An arginine on one helix of the FAD assembly factor SdhE, from Alphaproteobacteria, offered a charged foothold at the edge of a largely helical site. The binder modelled against it was a nanobody, numbered here sequentially, like the target.

Target sequence: MDDLAIRRKRLLYQSRHRGTQEGDLVLGGFASAHLDRLDGEELDQFEALVGQTDADLMDWISGRATVPDGLGGKVFDLLVKFKNILIEH

Starting nanobody: EVQLVESGGGLVQTGDSLRLSCAASGSTSGINIMAWFRQAPGKQRELVARVSSDGDTAYADFAKVRFTISRDTAKQTVYLQMSSLRPEDTAVYYCAVIQLNESYWGQGTQVTVSS

In silico complex, binder last:
């Protein structure tokens, strides 16, 4: 198993084991749908987001708070779109 | 494009069980997530459960104990086993497929639970 595959498995596990129902649904679902298609730079972006608390993440993706500059970008935008599919329908 | 057909809804009594089915057809390769949502009269549509292609599941709080989502990947079919049904479960139940950030939806199947 190569280093990239190990990284993807770790990130998938972390996304599915958030400790909150909303985190498991949104982050776990996003990783299931997107993780295999993220390139190295996008994986860096995703890993940075996975390292944040669910409270902060939900505030940012809902727009209740402004996402920090270092965490915004393509992957954050995809996560916002994904959350809207699951929660805002 | 993916087409979804729900079945299994109906009128039942409190305490009964129902199994909903949803078959996906069309361009079904690459489906990542299949899910069930429900919408009760006058309420927003809400996620009930999701299942990924590798079998991982997640449930809304109200569904965790009484409902089970499952998937037959060979048939591209998702099921929702509902047990100990209550009048509060009365809703139109929708099947959804999520592929990246695109979603496809069925027309829904009515579940009505009488006391």
């Amino acid at each position: 198993m190569d280093d990239l595959a190990i990284r993807r498995k770790r990130l998938l596990y972390q996304s599915r084991h958030r400790g909150t129902q909303e985190g498991d649904l949104v982050l776990g679902g996003f990783a299931s749908a997107h993780l295999d298609r993220l390139d190295g730079e996008e994986l860096d972006q995703f890993e940075a987001l996975v390292g944040q608390t669910d409270a902060d993440l939900m505030d940012w993706i809902s727009g209740r708070a402004t996402v920090p500059d270092g965490l915004g970008g393509k992957v954050f935008d995809l996560l916002v779109k994904f959350k809207n599919i699951l929660i805002e329908h | 494009e993916v087409q979804l057909v729900e079945s299994g809804g109906g009128l039942v009594q409190t305490g009964d069980s129902l199994r909903l089915s949803c078959a996906a057809s069309g361009s079904t390769s690459g489906i990542n997530i299949m899910a069930w949502f429900r919408q009760a009269p006058g309420k927003q549509r809400e996620l009930v459960a999701r299942v990924s292609s590798d079998g991982d599941t997640a449930y809304a709080d109200f569904a965790k104990v009484r409902f089970t989502i499952s998937r037959d990947t060979a048939k591209q079919t998702v099921y929702l086993q509902m047990s100990s049904l209550r009048p509060e479960d009365t809703a139109v139940y929708y099947c959804a497929v999520i592929q990246l950030n695109e979603s496809y939806w069925g027309q829904g199947t009515q579940v009505t639970v009488s006391s």

Structures and outcomes alike were computed, with each effect inferred from a predicted interface and none measured.

That arginine, the target's R16, initially met the binder's S52, D54 and D56 in CDR2. CDR1 lay against the target's G29, A33 and F82, while CDR3 reached H34, R37, L78, F82 and I85. Each mutant carried one substitution in the nanobody and was compared with the parent sequence, meaning the best design up to then.

The model suggested that N101→L, in CDR3, left affinity about where it was. The asparagine had hydrogen-bonded to the target's H34 and the backbone of L78, whereas leucine packed against H34, K81 and I85. Nonpolar contact may have offset the lost bonds, and the parent sequence was kept.

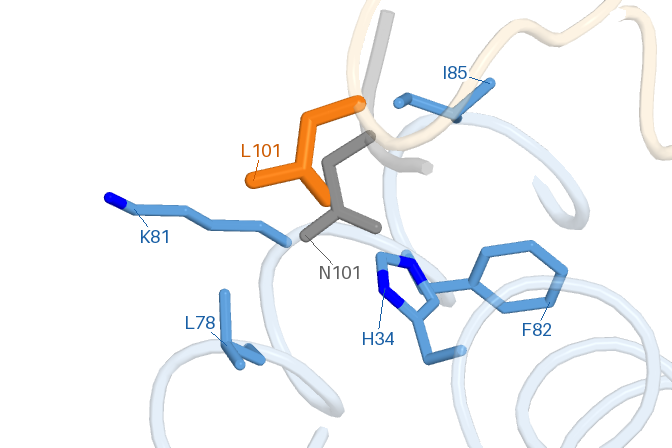
N101→L beside the target's H34, L78, K81 and I85, with the old side chain gray, the new one orange and target residues blue. These views use one predicted model apiece and draw its polar contacts as dashes; the description keeps to bonds found in a majority of the models.

Predicted binding after N32→L, in CDR1, was sharply reduced. The asparagine had rested on the target's A33, and the mutant could not be placed with confidence. Leucine is similar in size, so polarity or loop shape may have mattered.

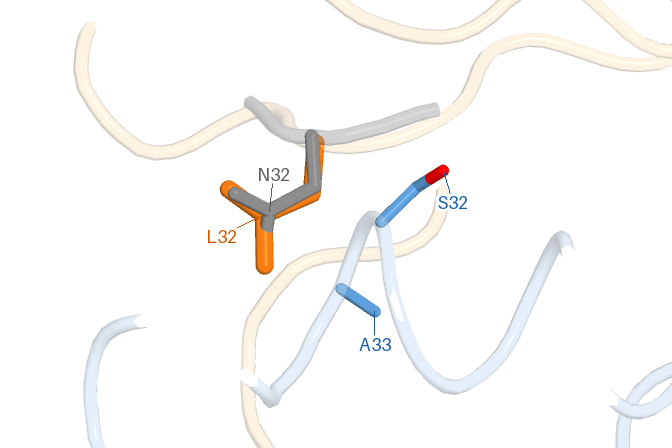
N32→L near the target's S32 and A33.

Next door, I33→Q was expected to make the nanobody bind worse. Isoleucine had touched the target's G29 and F82, and with glutamine the model found no reliable arrangement. A polar amide was probably a poor partner for that nonpolar surface.

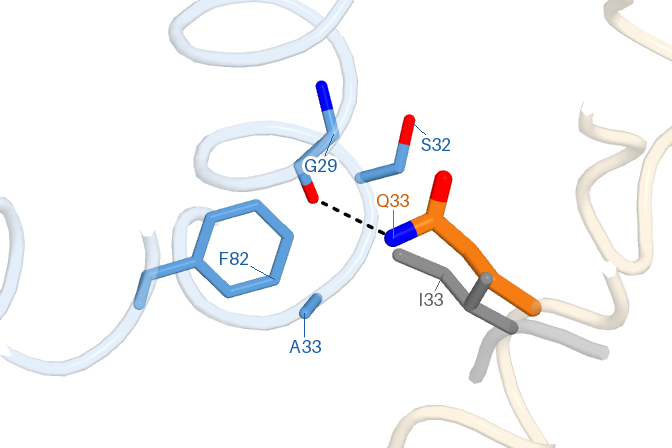
I33→Q near the target's G29 and F82.

Against the target, R50→F in CDR2 made for a roughly unchanged binder in the model. Arginine had hydrogen-bonded to the backbone of the target's D24 and L25 and packed on L25 and G29. The ring lay on G29 and L86 instead. Elsewhere, CDR1 gained contacts with the target's A33 and H34, while the binder's D54 lost its salt bridge to R16 and its A58 left L25. The trade was apparently even, and arginine stayed.

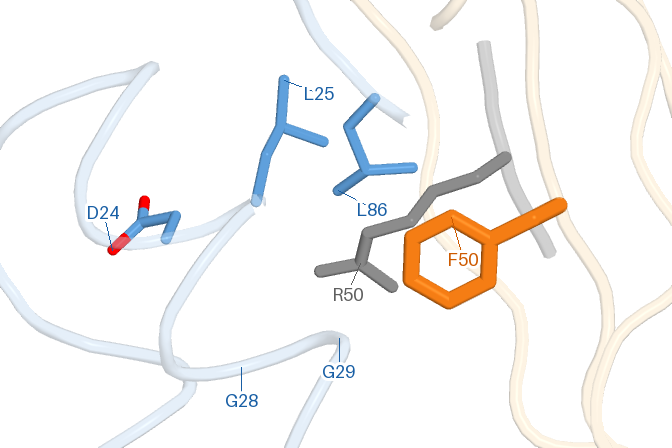
R50→F among the target's D24, L25, G29 and L86.

With D56→K, also in CDR2, computed binding was greatly diminished. Aspartate had lain against the target's R16 and formed a salt bridge with it. The mutant had no trustworthy pose, plausibly because the charge reversal turned attraction into repulsion.

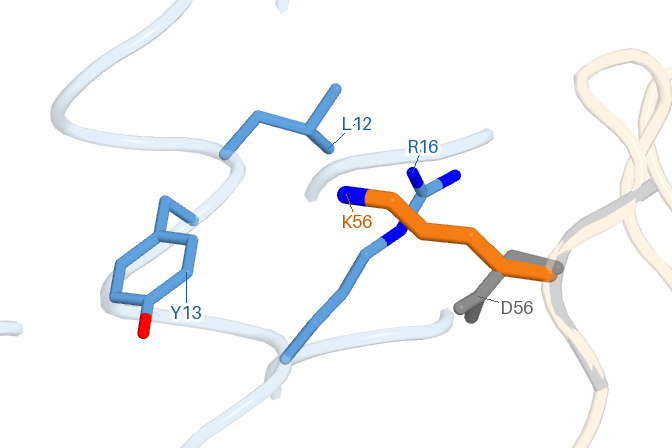
D56→K, with the mutant laid onto the earlier design's pose, near the target's L12, Y13 and R16.

For I98→F, in CDR3, the predicted call was far worse. Isoleucine had fitted against the target's F82 and I85, and the model could not settle the mutant on the site. Both side chains are hydrophobic, so the ring's bulk or shape was the likelier problem.

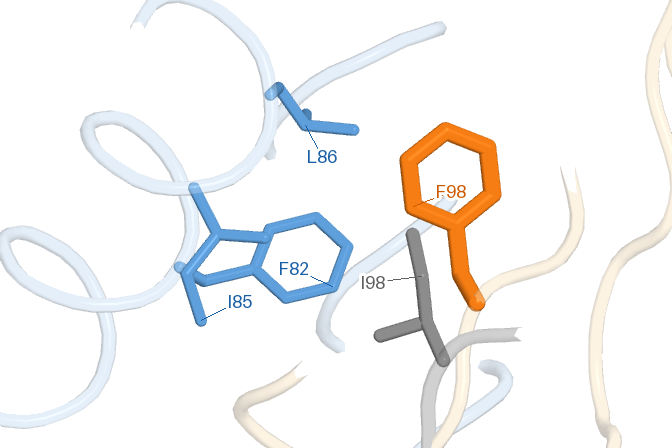
I98→F beside the target's F82, I85 and L86.

The model suggested that A58→V, in CDR2, left affinity much lower than before. Alanine's methyl group had touched the target's L25, and valine gave no dependable complex. There may have been too little room for a branched side chain.

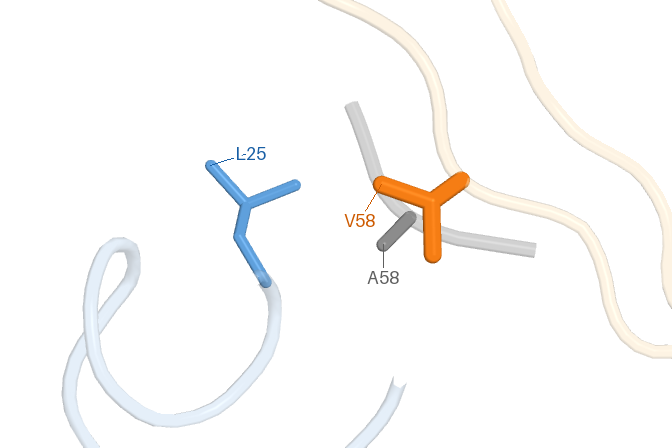
A58→V next to the target's L25.

Binding after I33→S was predicted to fall steeply. The binder again gave up the isoleucine that covered the target's G29 and F82, and again its placement was uncertain. Together with glutamine, serine suggested that this CDR1 position needed hydrophobic bulk.

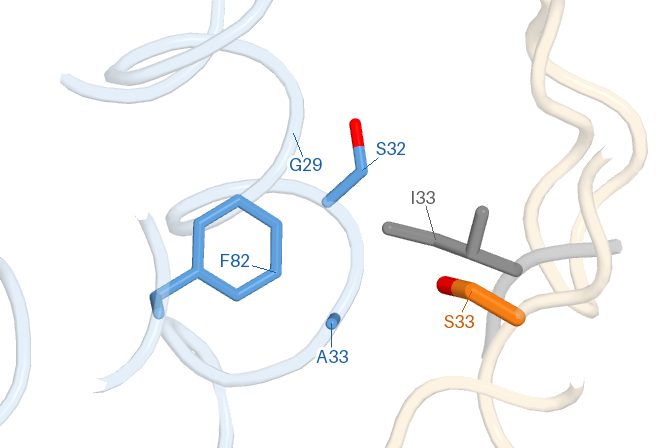
I33→S near the target's G29 and F82.

In CDR3, L100→Y was expected to make the nanobody bind better. Tyrosine packed against the target's H34 and R37, just as leucine had. The partners alone did not explain the gain, though a flat ring can lie well against histidine and arginine. This mutant became the parent sequence.

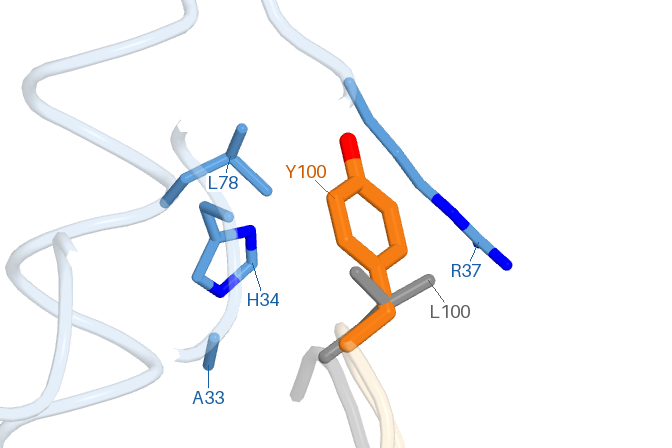
L100→Y beside the target's H34 and R37.

Tried with Y100 in place, N101→L made for a much worse binder in the model. Here asparagine only grazed the target's H34 and L78, while leucine packed on both and on K81. The added contact did not account for the loss, and a substitution that had been neutral now seemed sensitive to its neighbour.

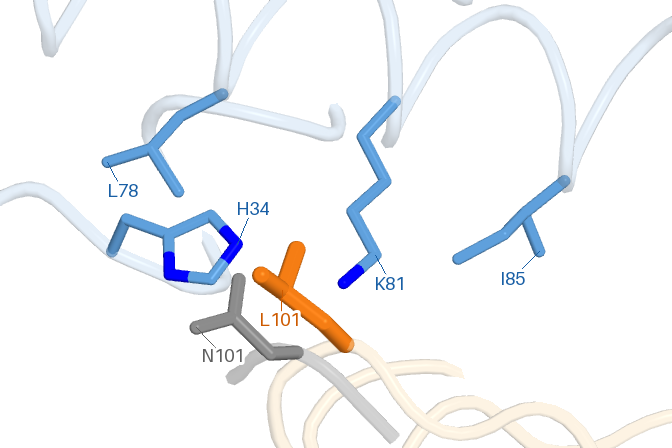
N101→L in the Y100 background, near the target's H34, L78 and K81.

With I31→F, in CDR1, computed binding was enhanced. Neither side chain touched the target consistently, although the binder's S103 gained contact with the target's I85. The effect may have been indirect, and the contacts left it largely unexplained. F31 joined Y100 in the parent sequence.

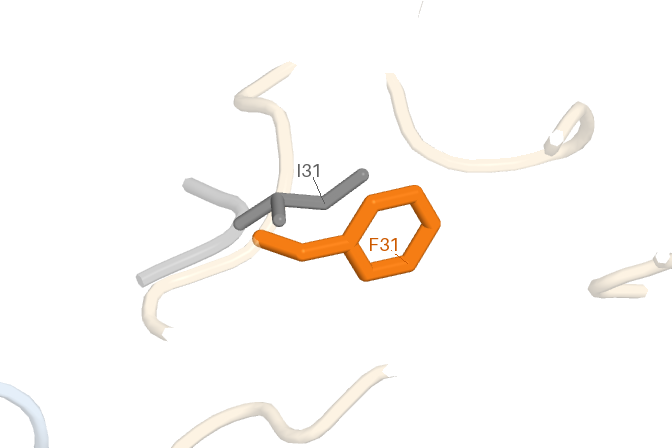
I31→F, with no target residue close enough to be drawn.

For Y100→V, the predicted call was worse. Tyrosine had packed on the target's A33 and R37, with its backbone hydrogen-bonded to H34. Valine touched H34 and R37 and made a main-chain bond with A33. CDR1 shifted as well, gaining contacts with the target's S32, D36 and R37 but losing those with G29 and A33, and the binder's D61 lost its bond to Q21. Like leucine, valine perhaps offered less useful surface than the ring.

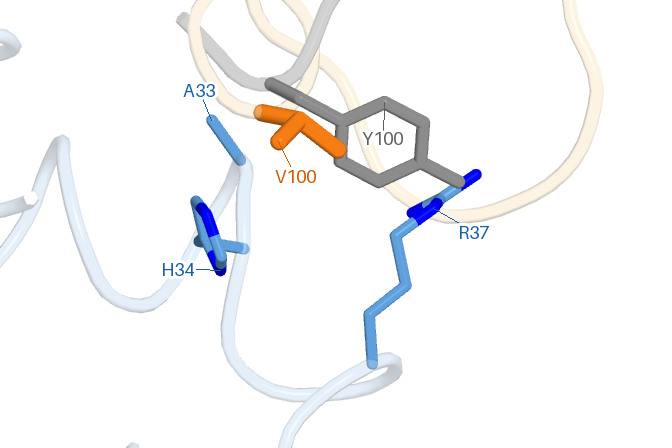
Y100→V beside the target's A33, H34 and R37.

The model suggested that N101→L, now alongside both F31 and Y100, left affinity lower than before. Asparagine had hydrogen-bonded to the target's H34 and the L78 backbone and packed on H34 and F82, whereas leucine touched only L78. The binder's F31 gained the target's L12, S32 and A33, but its N32, I33 and D61 lost contacts with A33, G29 and Q21, respectively. The polar side chain seemed the better fit once tyrosine stood beside it.

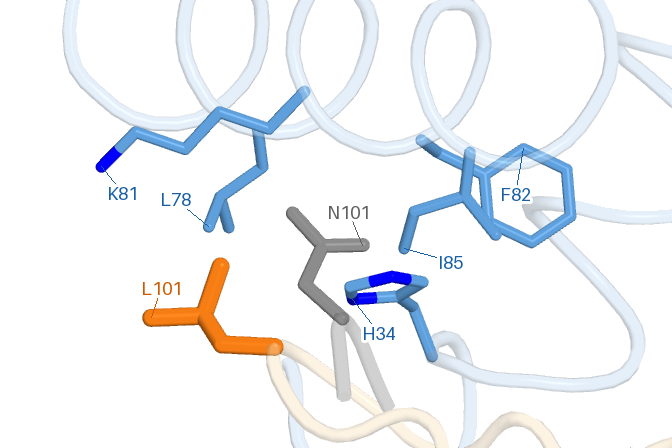
N101→L in the F31 and Y100 background, near the target's H34, L78 and F82.

Predicted binding after R50→Y was improved. Tyrosine preserved arginine's packing on the target's L25 and G29 and hydrogen-bonded to their backbones, where arginine had bonded to D24 and L25. The binder's F31 settled onto the target's S32, A33 and L35, while its N32, I33 and D61 lost the same contacts as in the previous mutant. Tyrosine may have combined a ring's packing with a hydrogen-bond donor that phenylalanine lacked, although the two were tested in different backgrounds. Y50 was carried forward.

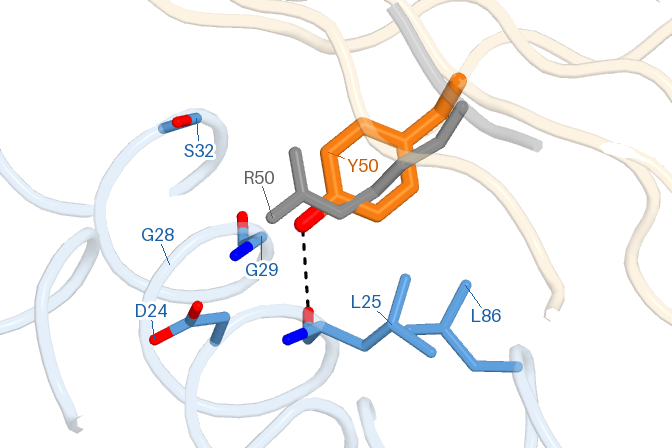
R50→Y among the target's D24, L25 and G29.

In CDR3, S103→E was expected to make the nanobody bind much as before. Serine had only brushed the target's I85, and glutamate packed against it. An acid has little to gain from a hydrocarbon side chain, which may explain the flat result. Serine was retained.

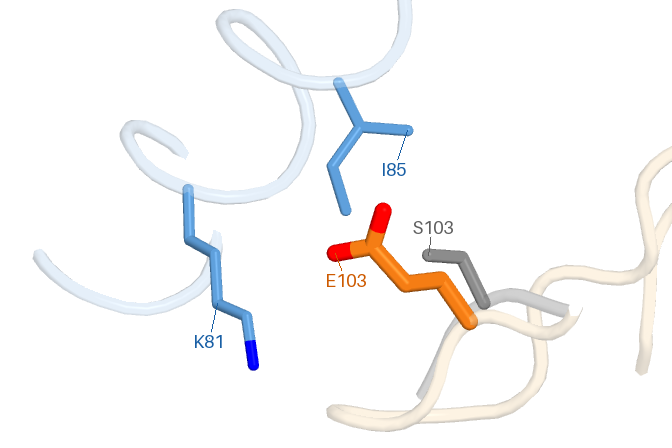
S103→E near the target's K81 and I85.

Against the target, F31→Q made for an essentially unchanged binder in the model. Phenylalanine had spread over the target's S32, A33, L35 and D36, with its backbone hydrogen-bonded to D36. Glutamine kept that bond and the D36 packing and added a bond to the D36 backbone, while the binder's N32 lost its main-chain bond to the target's S32. Polar contact apparently stood in for the ring, but F31 stayed.

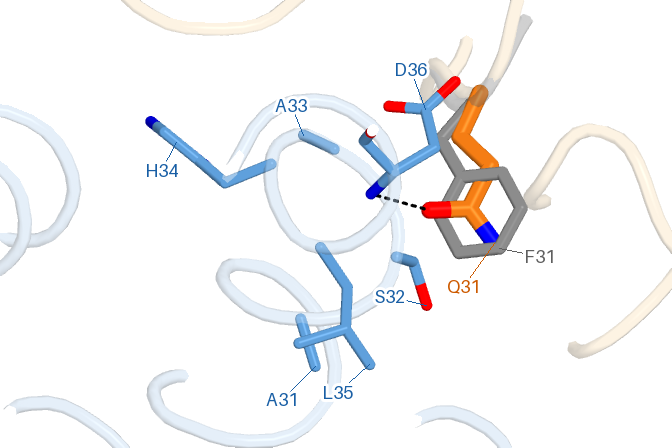
F31→Q beside the target's S32, A33, L35 and D36.

With S52→R, in CDR2, computed binding was severely diminished. Serine had hydrogen-bonded to the target's R16. Arginine packed on the target's L12, R16 and S32 and bonded to S32, but it brought its positive charge close to R16. As with D56→K, repulsion was the likely cost.

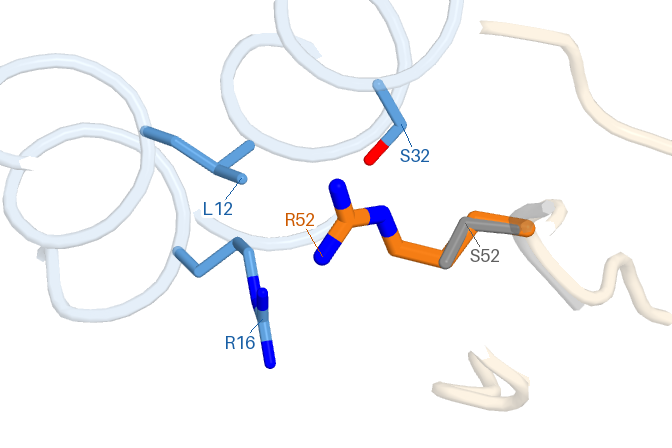
S52→R beside the target's L12, R16 and S32.

For the reversion F31→I, the predicted call was far worse. Isoleucine held none of the ring's contacts with the target's S32, A33, L35 and D36. The binder's N32 and N101 also lost their backbone bonds to the target's S32 and K81. A shorter, β-branched side chain may have been unable to reach this surface.

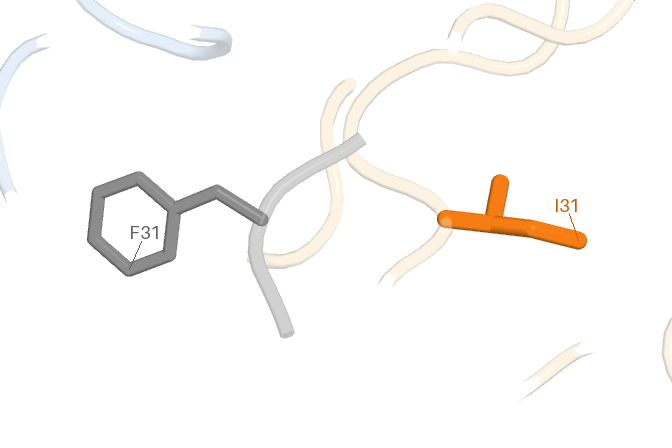
F31→I, with the old binder laid onto the new pose and no target residue close enough to be drawn.

The model suggested that F31→R left affinity lower than before. Arginine kept the packing and backbone bond with the target's D36 and hydrogen-bonded to the S32 backbone, but gave up the ring's packing on S32, A33 and L35. The binder's N32 lost its bond to S32, and its D54 lost the salt bridge to R16. Glutamine had shed similar packing at no clear cost, so the added charge or the lost bridge may have made the difference.

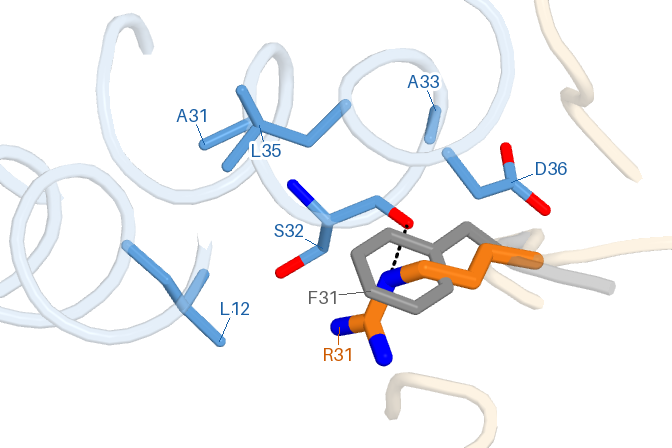
F31→R near the target's S32, A33, L35 and D36.

The best design overall therefore carried I31→F, R50→Y and L100→Y. It was predicted to bind far better than the starting nanobody, with a confidently modelled interface.

Final nanobody: EVQLVESGGGLVQTGDSLRLSCAASGSTSGFNIMAWFRQAPGKQRELVAYVSSDGDTAYADFAKVRFTISRDTAKQTVYLQMSSLRPEDTAVYYCAVIQYNESYWGQGTQVTVSS

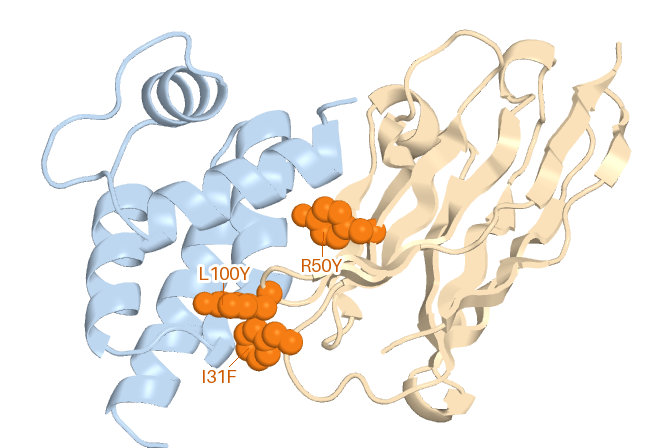
The whole final complex, with the target pale blue, the binder pale orange and the side chains that differ from the start as orange spheres.

Taken together, the predictions favored small polar or acidic partners for the target's R16, supplied by the binder's S52, D54 and D56, and disfavored positive charge at 52 or 56. Against the target's F82 and I85, they favored aliphatic packing by the binder's I33 and I98, without polar replacements at 33 or a ring at 98. The binder's A58 was best left small, and its N32 was preferred to leucine. Framework residues F37, R45, L47, D61 and K64 also touched the target in the final model, but were never varied.

Around that core, the predictions favored tyrosine at binder position 50, packing on the target's L25 and G29 and bonding to their backbones, and tyrosine at 100, against H34 and R37. With Y100 present, position 101 did better as asparagine than as leucine. At 31, facing the target's stretch from S32 to D36, they favored phenylalanine or glutamine, with arginine and especially isoleucine to be avoided.